The target was a YkgJ family cysteine cluster protein from Archaea.

Target sequence: MINYYSSEDKIMKLVHPCRCNKCENPCKFGSGAFIKGEISKSAKLMGLKKKKFEKEYTEELTKFNTTLRRPKILREDDKPYGKCIFYEEDVGCKIHQAKPYECKVAMGCKSYGEELITWFDLKFFLNPEDKESLRQYKIYVESGGHVLDGAQLEHFKEKIKELDDYKDIKKSRHKDWDKILGLKDEDSK

Starting minibinder sequence: MSEKFKKAFKTLKDFLFEQGMYDNKKELKERLYETDPNDDEAAIKTLIEVGKKSFGKGFDILEVIK

Backbone model:
């Protein structure tokens, strides 16, 4: 069972290197984030100095007010998605042996693949000690973001009470929208 | 709601969340709440408008989901 409290060791027992189409398909539309210390390993695999690798092959991604770096994605025009700079058709990921940690936990061929990605976001992007991170997390959850067991907003309610400028999302004029969007009515519990 | 709406909504939501654009997703939800859920055209128009506001005039969620 993958939940908010799952350790990295537990998660890594649920994943393994995989090059199947389902695990590589996300590389056509985005890239996963590096965690601390990984960029040096990937740069070394490419035969590049760290600074050159960071400048030429990575970009920033900010979620929940936490910024990590990820491989650049090759965007056309103003599209928010694109192919990972390290992905080639018929080759796969050129840095597979040193791929970002988010990519290591992304198991597209597993039924629990969405939980693994959610776990990564909650573990490495969400910062419960940062008021802005929690403000963004509250919006994410109330707007239909996937939540793991143990990370429901109720578990953060004392810290959320301390948010100075938080405003609740407006209630729907049409109750059917809550069903359509997969959200529960705030007034009911 | 049409399958076109459901696919476009899920795709747009995923893009907004992937980019950390949670305030834009809040706006999408609030604007949808102001529309009639039986009016598929108005709901899809809202997705198109939020998509363009979030990602620029050249972005079209309906082209993305083709």
């Amino acid at each position: 069972m993958i939940n908010y409290y799952s350790s990295e060791d537990k998660i890594m027992k649920l994943v393994h290197p995989c090059r199947c189409n389902k695990c590589e398909n996300p590389c056509k539309f985005g890239s996963g984030a590096f965690i601390k210390g990984e960029i040096s390993k990937s740069a070394k695999l490419m035969g590049l100095k760290k600074k050159k690798f960071e400048k030429e092959y990575t970009e920033e991604l900010t979620k929940f007010n936490t910024t990590l770096r990820r491989p650049k994605i090759l965007r056309e025009d103003d599209k928010p998605y694109g192919k990972c700079i390290f992905y080639e058709e018929d080759v796969g990921c050129k840095i597979h042996q040193a791929k970002p940690y988010e990519c290591k936990v992304a198991m597209g061929c597993k039924s629990y693949g969405e939980e693994l990605i959610t776990w990564f976001d909650l573990k490495f992007f969400l910062n419960p000690e940062d008021k802005e991170s929690l403000r963004q997390y509250k919006i994410y959850v109330e707007s239909g973001g996937h939540v793991l067991d143990g990370a429901q907003l109720e578990h953060f309610k004392e810290k959320i009470k301390e948010l100075d400028d938080y405003k609740d999302i407006k209630k729907s004029r049409h109750k059917d929208w809550d069903k359509i969007l997969g959200l529960k009515d705030e007034d009911s519990k | 709601m049409s399958e076109k709406f459901k696919k476009a909504f899920k795709t747009l939501k995923d893009f907004l969340f992937e980019q950390g654009m949670y305030d834009n997703k809040k706006e999408l939800k609030e604007r949808l709440y102001e529309t009639d859920p039986n009016d598929d055209e108005a709901a899809i128009k809202t997705l198109i408008e939020v998509g363009k506001k979030s990602f620029g005039k050249g972005f079209d969620i309906l082209e993305v989901i083709k």

All structures and outcomes described here were computed, and none was tested by experiment.

After Tyr22Phe, the predicted affinity for the target was far lower. Tyr22, on the binder's second helix, had rested against target Lys63, Phe64, Gln136, Ile139 and Tyr140, and without its hydroxyl the binder could not be placed reliably. That partly polar patch may prefer a ring with a polar tip, though no specific hydrogen bond accounted for the loss.

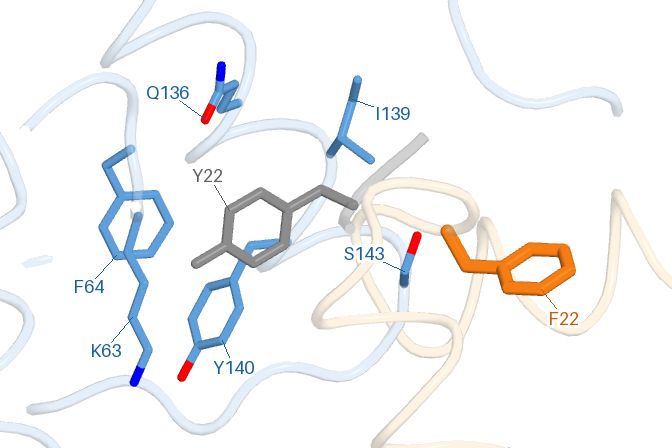
Tyr22Phe overlaid on the earlier pose, with the old side chain gray, the new one orange and target residues, including Phe64, Gln136 and Tyr140, blue. Only one of the repeated predictions is pictured each time, with dashes for its possible hydrogen bonds; the description keeps to bonds found in a majority of the models.

With Lys26Glu installed, the design was predicted to be a much inferior binder. Lys26, a turn further along, had touched target Ile139 and Ile169 and hydrogen-bonded to the backbone of target Lys167. Glutamate cannot donate that bond, which may have mattered in the starting design, and no dependable binding mode emerged.

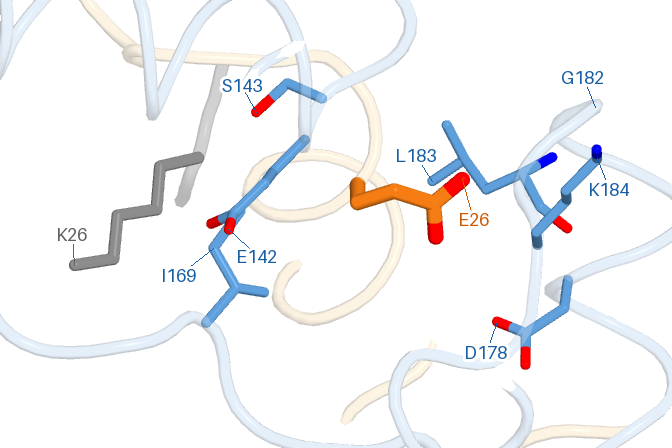
Lys26Glu overlaid on the earlier pose, with target Glu142, Ser143 and Ile169.

The computed verdict on Tyr22Phe + Lys26Glu was strongly detrimental. The binder's position was again uncertain, so neither mutation appeared to compensate for the other.

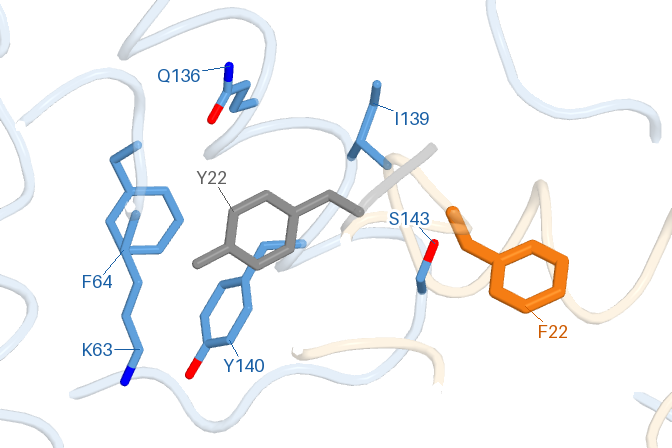
Tyr22Phe from the double variant, overlaid on the earlier pose beside target Phe64, Ile139 and Tyr140.

Carrying Phe5Leu, the binder formed a weaker predicted interaction than the starting design. Phe5, on the first helix, had leaned against target Trp177, whereas the leucine variant had no well-defined placement. A smaller, branched side chain probably covers the flat indole less well.

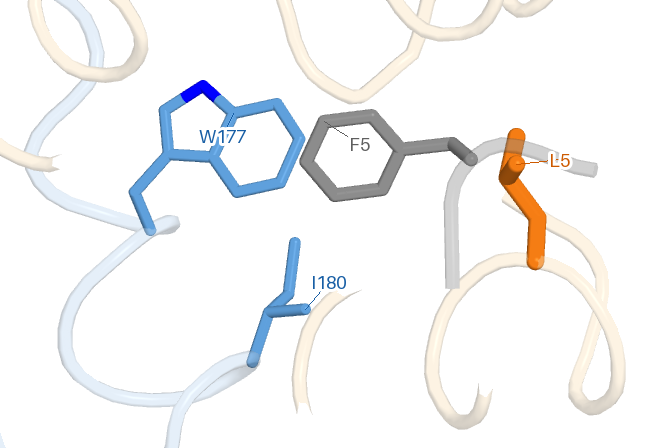
Phe5Leu beside target Trp177 and Ile180.

Relative to the starting design, Lys25Phe greatly strengthened the modelled association. On the second helix, Lys25 had both touched target Ser143 and hydrogen-bonded to its backbone, and phenylalanine kept only the packing. Binder Lys13 now bonded to that backbone instead, while binder Phe17 lost contact with target Gly145. Plausibly the ring gave better nonpolar cover while another lysine supplied the hydrogen bond. This became the best design so far, and Phe25 was carried forward.

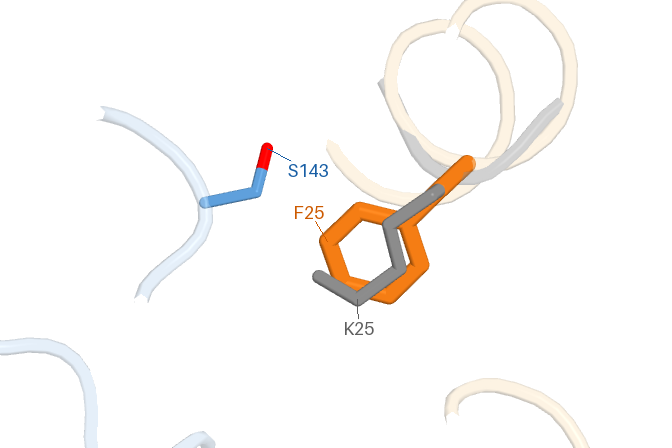
Lys25Phe beside target Ser143.

After Lys26Glu on this new background, the expected affinity was about the same. Glutamate still reached target Ile139 but gave up Ile169 and the bond to Lys167. Binder Lys29 and Pro37 also lost contacts, while binder Tyr33 gained target Arg173 and His174. The contacts Lys26 lost were apparently dispensable here, perhaps because Phe25 had steadied the interface, but the mutation was not kept.

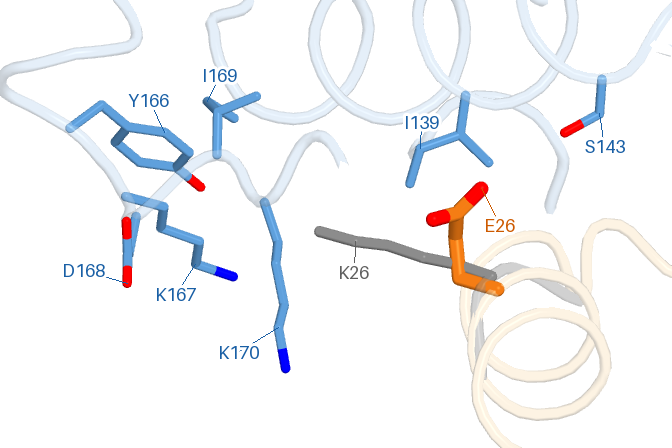
Lys26Glu with target Ile139, Lys167 and Ile169.

With Glu30Asp + Phe55Gln installed, the model showed an inferior binder. On the second helix, Asp30 hydrogen-bonded to target Ser172, where glutamate had only grazed Ile169 and Lys170. On the third, Gln55 lost the phenylalanine's contact with target Pro80, and binder Phe15 also slipped off target Tyr81. Poorer cover of that loop may have outweighed the new bond, although other hydrogen bonds shifted too and the mutations were not tried separately.

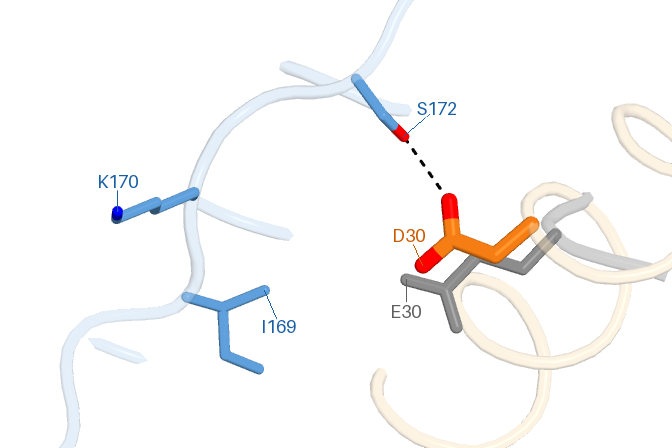
Glu30Asp with target Ile169, Lys170 and Ser172.

Phe25Tyr was judged detrimental to predicted binding. Tyrosine lay against target Ser143 as phenylalanine had, while binder Leu32 lost its contact with target Leu181. Since lysine had also done worse than phenylalanine, this position seemed to prefer a side chain without a polar end, though the local contacts did not show why.

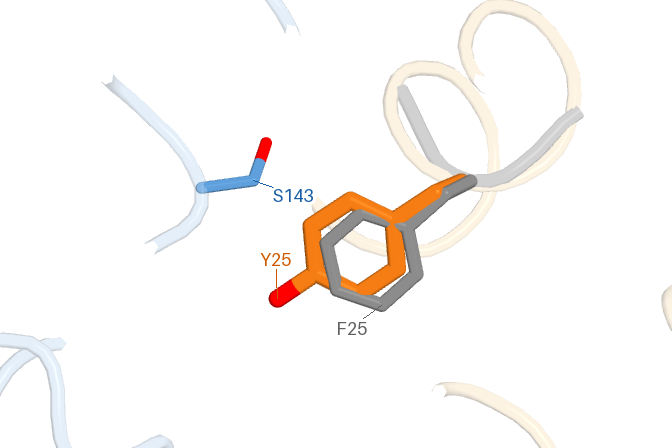
Phe25Tyr beside target Ser143.

Carrying Glu18Asp, the binder roughly matched the best design so far in computed binding strength. Glu18, on the first helix, had formed a salt bridge with target Lys63 in that design, and the shorter aspartate merely brushed Lys63 and Leu61. The bridge apparently contributed little, as is common for ion pairs that compete with water. Glu18 stayed.

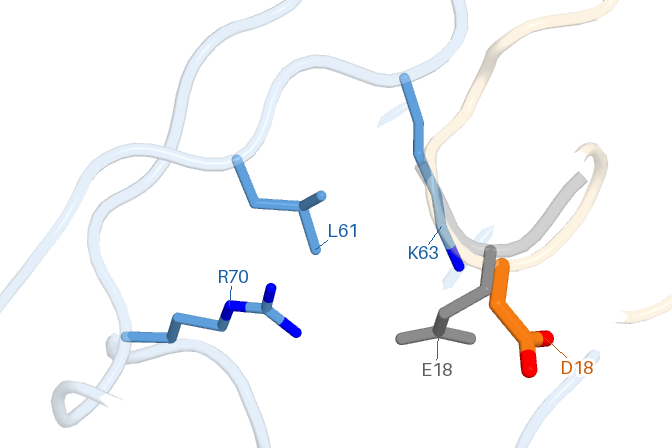
Glu18Asp with target Leu61, Lys63 and Arg70.

Relative to the best design so far, Phe15Met + Tyr33Phe weakened the predicted association. Met15, on the first helix, preserved the contacts with target Pro80 and Tyr81. Phe33, on the second, kept the tyrosine's packing, including against target Trp177, and added Leu181, but it could not hydrogen-bond to target Asp178. That missing bond was one plausible cause and the missing ring at position 15 another.

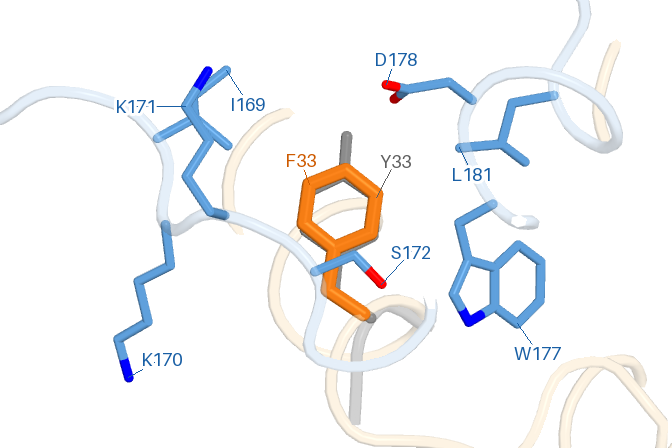
Tyr33Phe with target Ser172, Trp177, Asp178 and Leu181.

After Lys29His, the modelled affinity was essentially unchanged. Lys29, on the second helix, had hydrogen-bonded to the backbone of target Glu142 and lain against Ile169 and Leu183. Histidine retained only Ile169, suggesting that the other contacts carried little weight. The lysine was left in place.

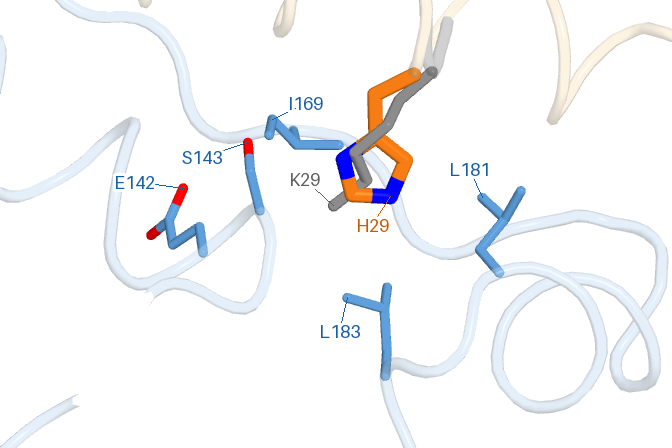
Lys29His with target Glu142, Ile169 and Leu183.

With Phe15Lys + Leu32Gly installed, the binder was expected to be far inferior. Phe15 had covered target Pro80 and Tyr81, while Leu32, on the second helix, had nestled against target Trp177 and Leu181 and bonded to Trp177 through its own backbone. The variant gave no trustworthy complex. Putting a charge on one hydrophobic patch and stripping a side chain from another could each have hurt, and glycine may also have loosened the helix.

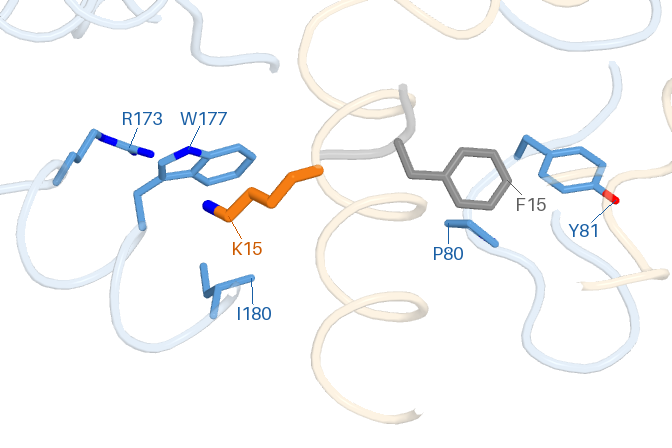
Phe15Lys with target residues including Pro80 and Tyr81.

The prediction for Phe9Tyr + Asp23Lys came out severely detrimental. Phe9, on the first helix, had touched target Leu181, and Asp23, on the second, had paired with target Arg135 despite the nearby negative charge of target Glu132. No convincing arrangement was found for the variant. Lysine facing arginine could have been repulsive, and a hydroxyl beside leucine could have been costly to bury, but their shares could not be separated.

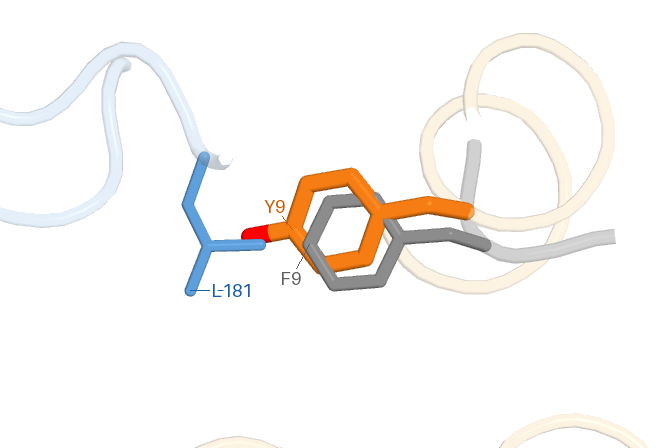
Phe9Tyr beside target Leu181.

Carrying Phe15Tyr + Glu34Tyr, the binder formed a far weaker computed interaction than the best design so far. Tyr15 still met target Pro80 and Tyr81, and position 34, on the second helix, exchanged a glancing contact with target Arg173 for one with Lys171. Binder Lys29 lost its bond to target Glu142, while some packing was gained nearby. These modest shifts did not explain so large a drop.

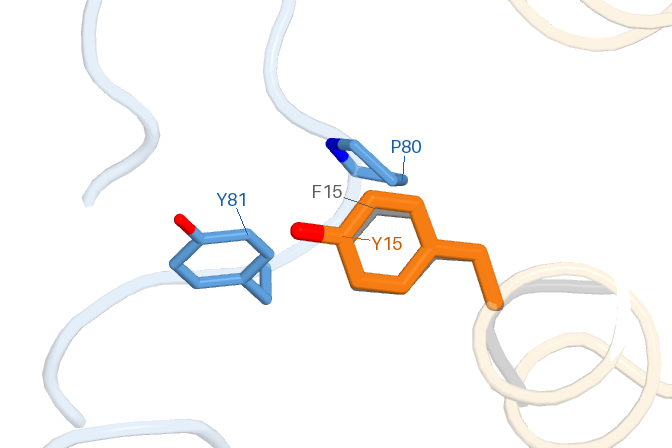
Phe15Tyr with target Pro80 and Tyr81.

Relative to the best design so far, Gln19Glu + Pro37Gln strengthened the predicted association. On the first helix, position 19 traded a hydrogen bond to the backbone of target Pro80 for a salt bridge with target Arg70. In the loop after the second helix, Gln37 kept the proline's contacts with target Asp176 and Trp177, let go of His174 and added a hydrogen bond to Asp176, which a proline side chain cannot offer. Binder Tyr33 picked up target Arg173 and His174, while binder Lys26 and Lys29 withdrew from target Ile169. Either new polar pairing could have driven the gain, and both mutations were carried forward.

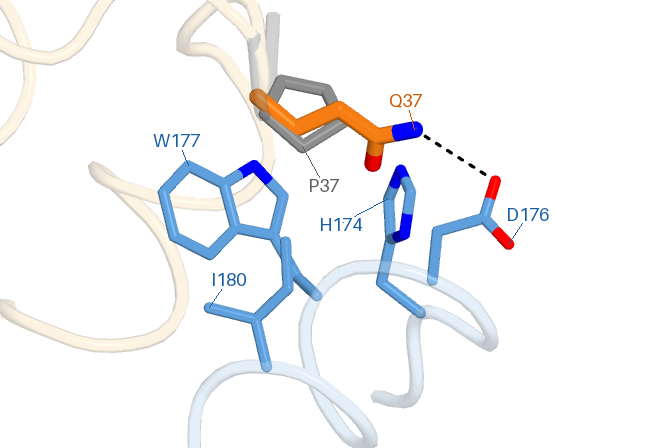
Pro37Gln with target His174, Asp176 and Trp177.

After Tyr22Ile, the predicted affinity was lower than that of the best design so far. Isoleucine held on to target Ile139 and Tyr140 and gained Gln136, but no longer reached Phe64. Together with the earlier phenylalanine result, this suggested that hydrophobicity alone was not enough here, and that tyrosine's full length and polar tip suited the site.

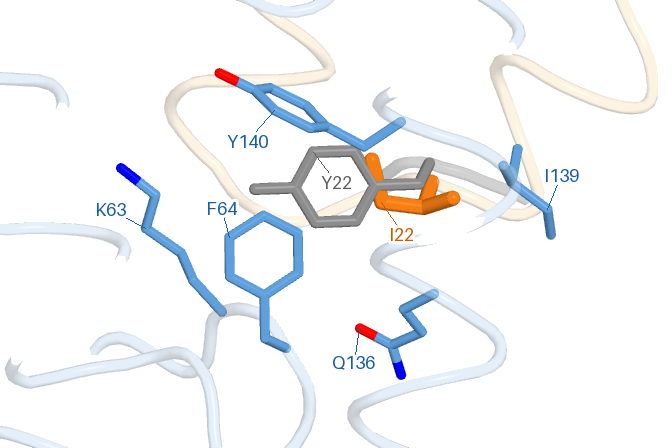
Tyr22Ile with target Phe64, Gln136, Ile139 and Tyr140.

The best design overall carried Gln19Glu + Lys25Phe + Pro37Gln. It was predicted to bind far better than the starting design, with a confidently modelled interface.

Final sequence: MSEKFKKAFKTLKDFLFEEGMYDNFKELKERLYETDQNDDEAAIKTLIEVGKKSFGKGFDILEVIK

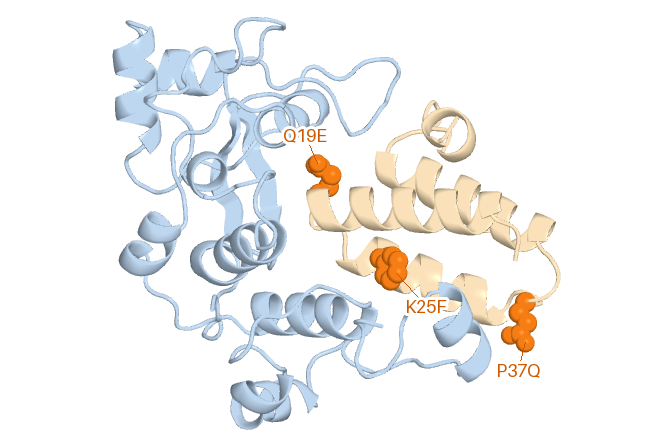
The whole final complex, with the target pale blue, the binder pale orange and the side chains of Gln19Glu, Lys25Phe and Pro37Gln as orange spheres.

Taken together, the predictions favored a binder that laid aromatic and nonpolar side chains over three parts of the target. Around target Phe64, Ile139, Tyr140 and Ser143, they preferred tyrosine at binder position 22 and phenylalanine at 25, both supported by single mutations. Around target Trp177 and Leu181 they favored binder Phe5, along with Phe9, Leu32 and a Tyr33 that could bond to target Asp178. Over target Pro80 and Tyr81 they favored binder Phe15 and Phe55. The preferred polar partners were acids at binder positions 19 and 23, facing target Arg70 and Arg135, and a glutamine at 37, facing target Asp176. Apart from positions 5, 22 and 25, these preferences rested on paired mutations and were less certain.

Binder positions 18 and 29 tolerated the changes tried, as did 26 once Phe25 was present. The predictions argued against shrinking the interface aromatics, removing the hydroxyl at 22 or adding one at 25 and, more tentatively, against lysine at 15 or 23 and glycine at 32.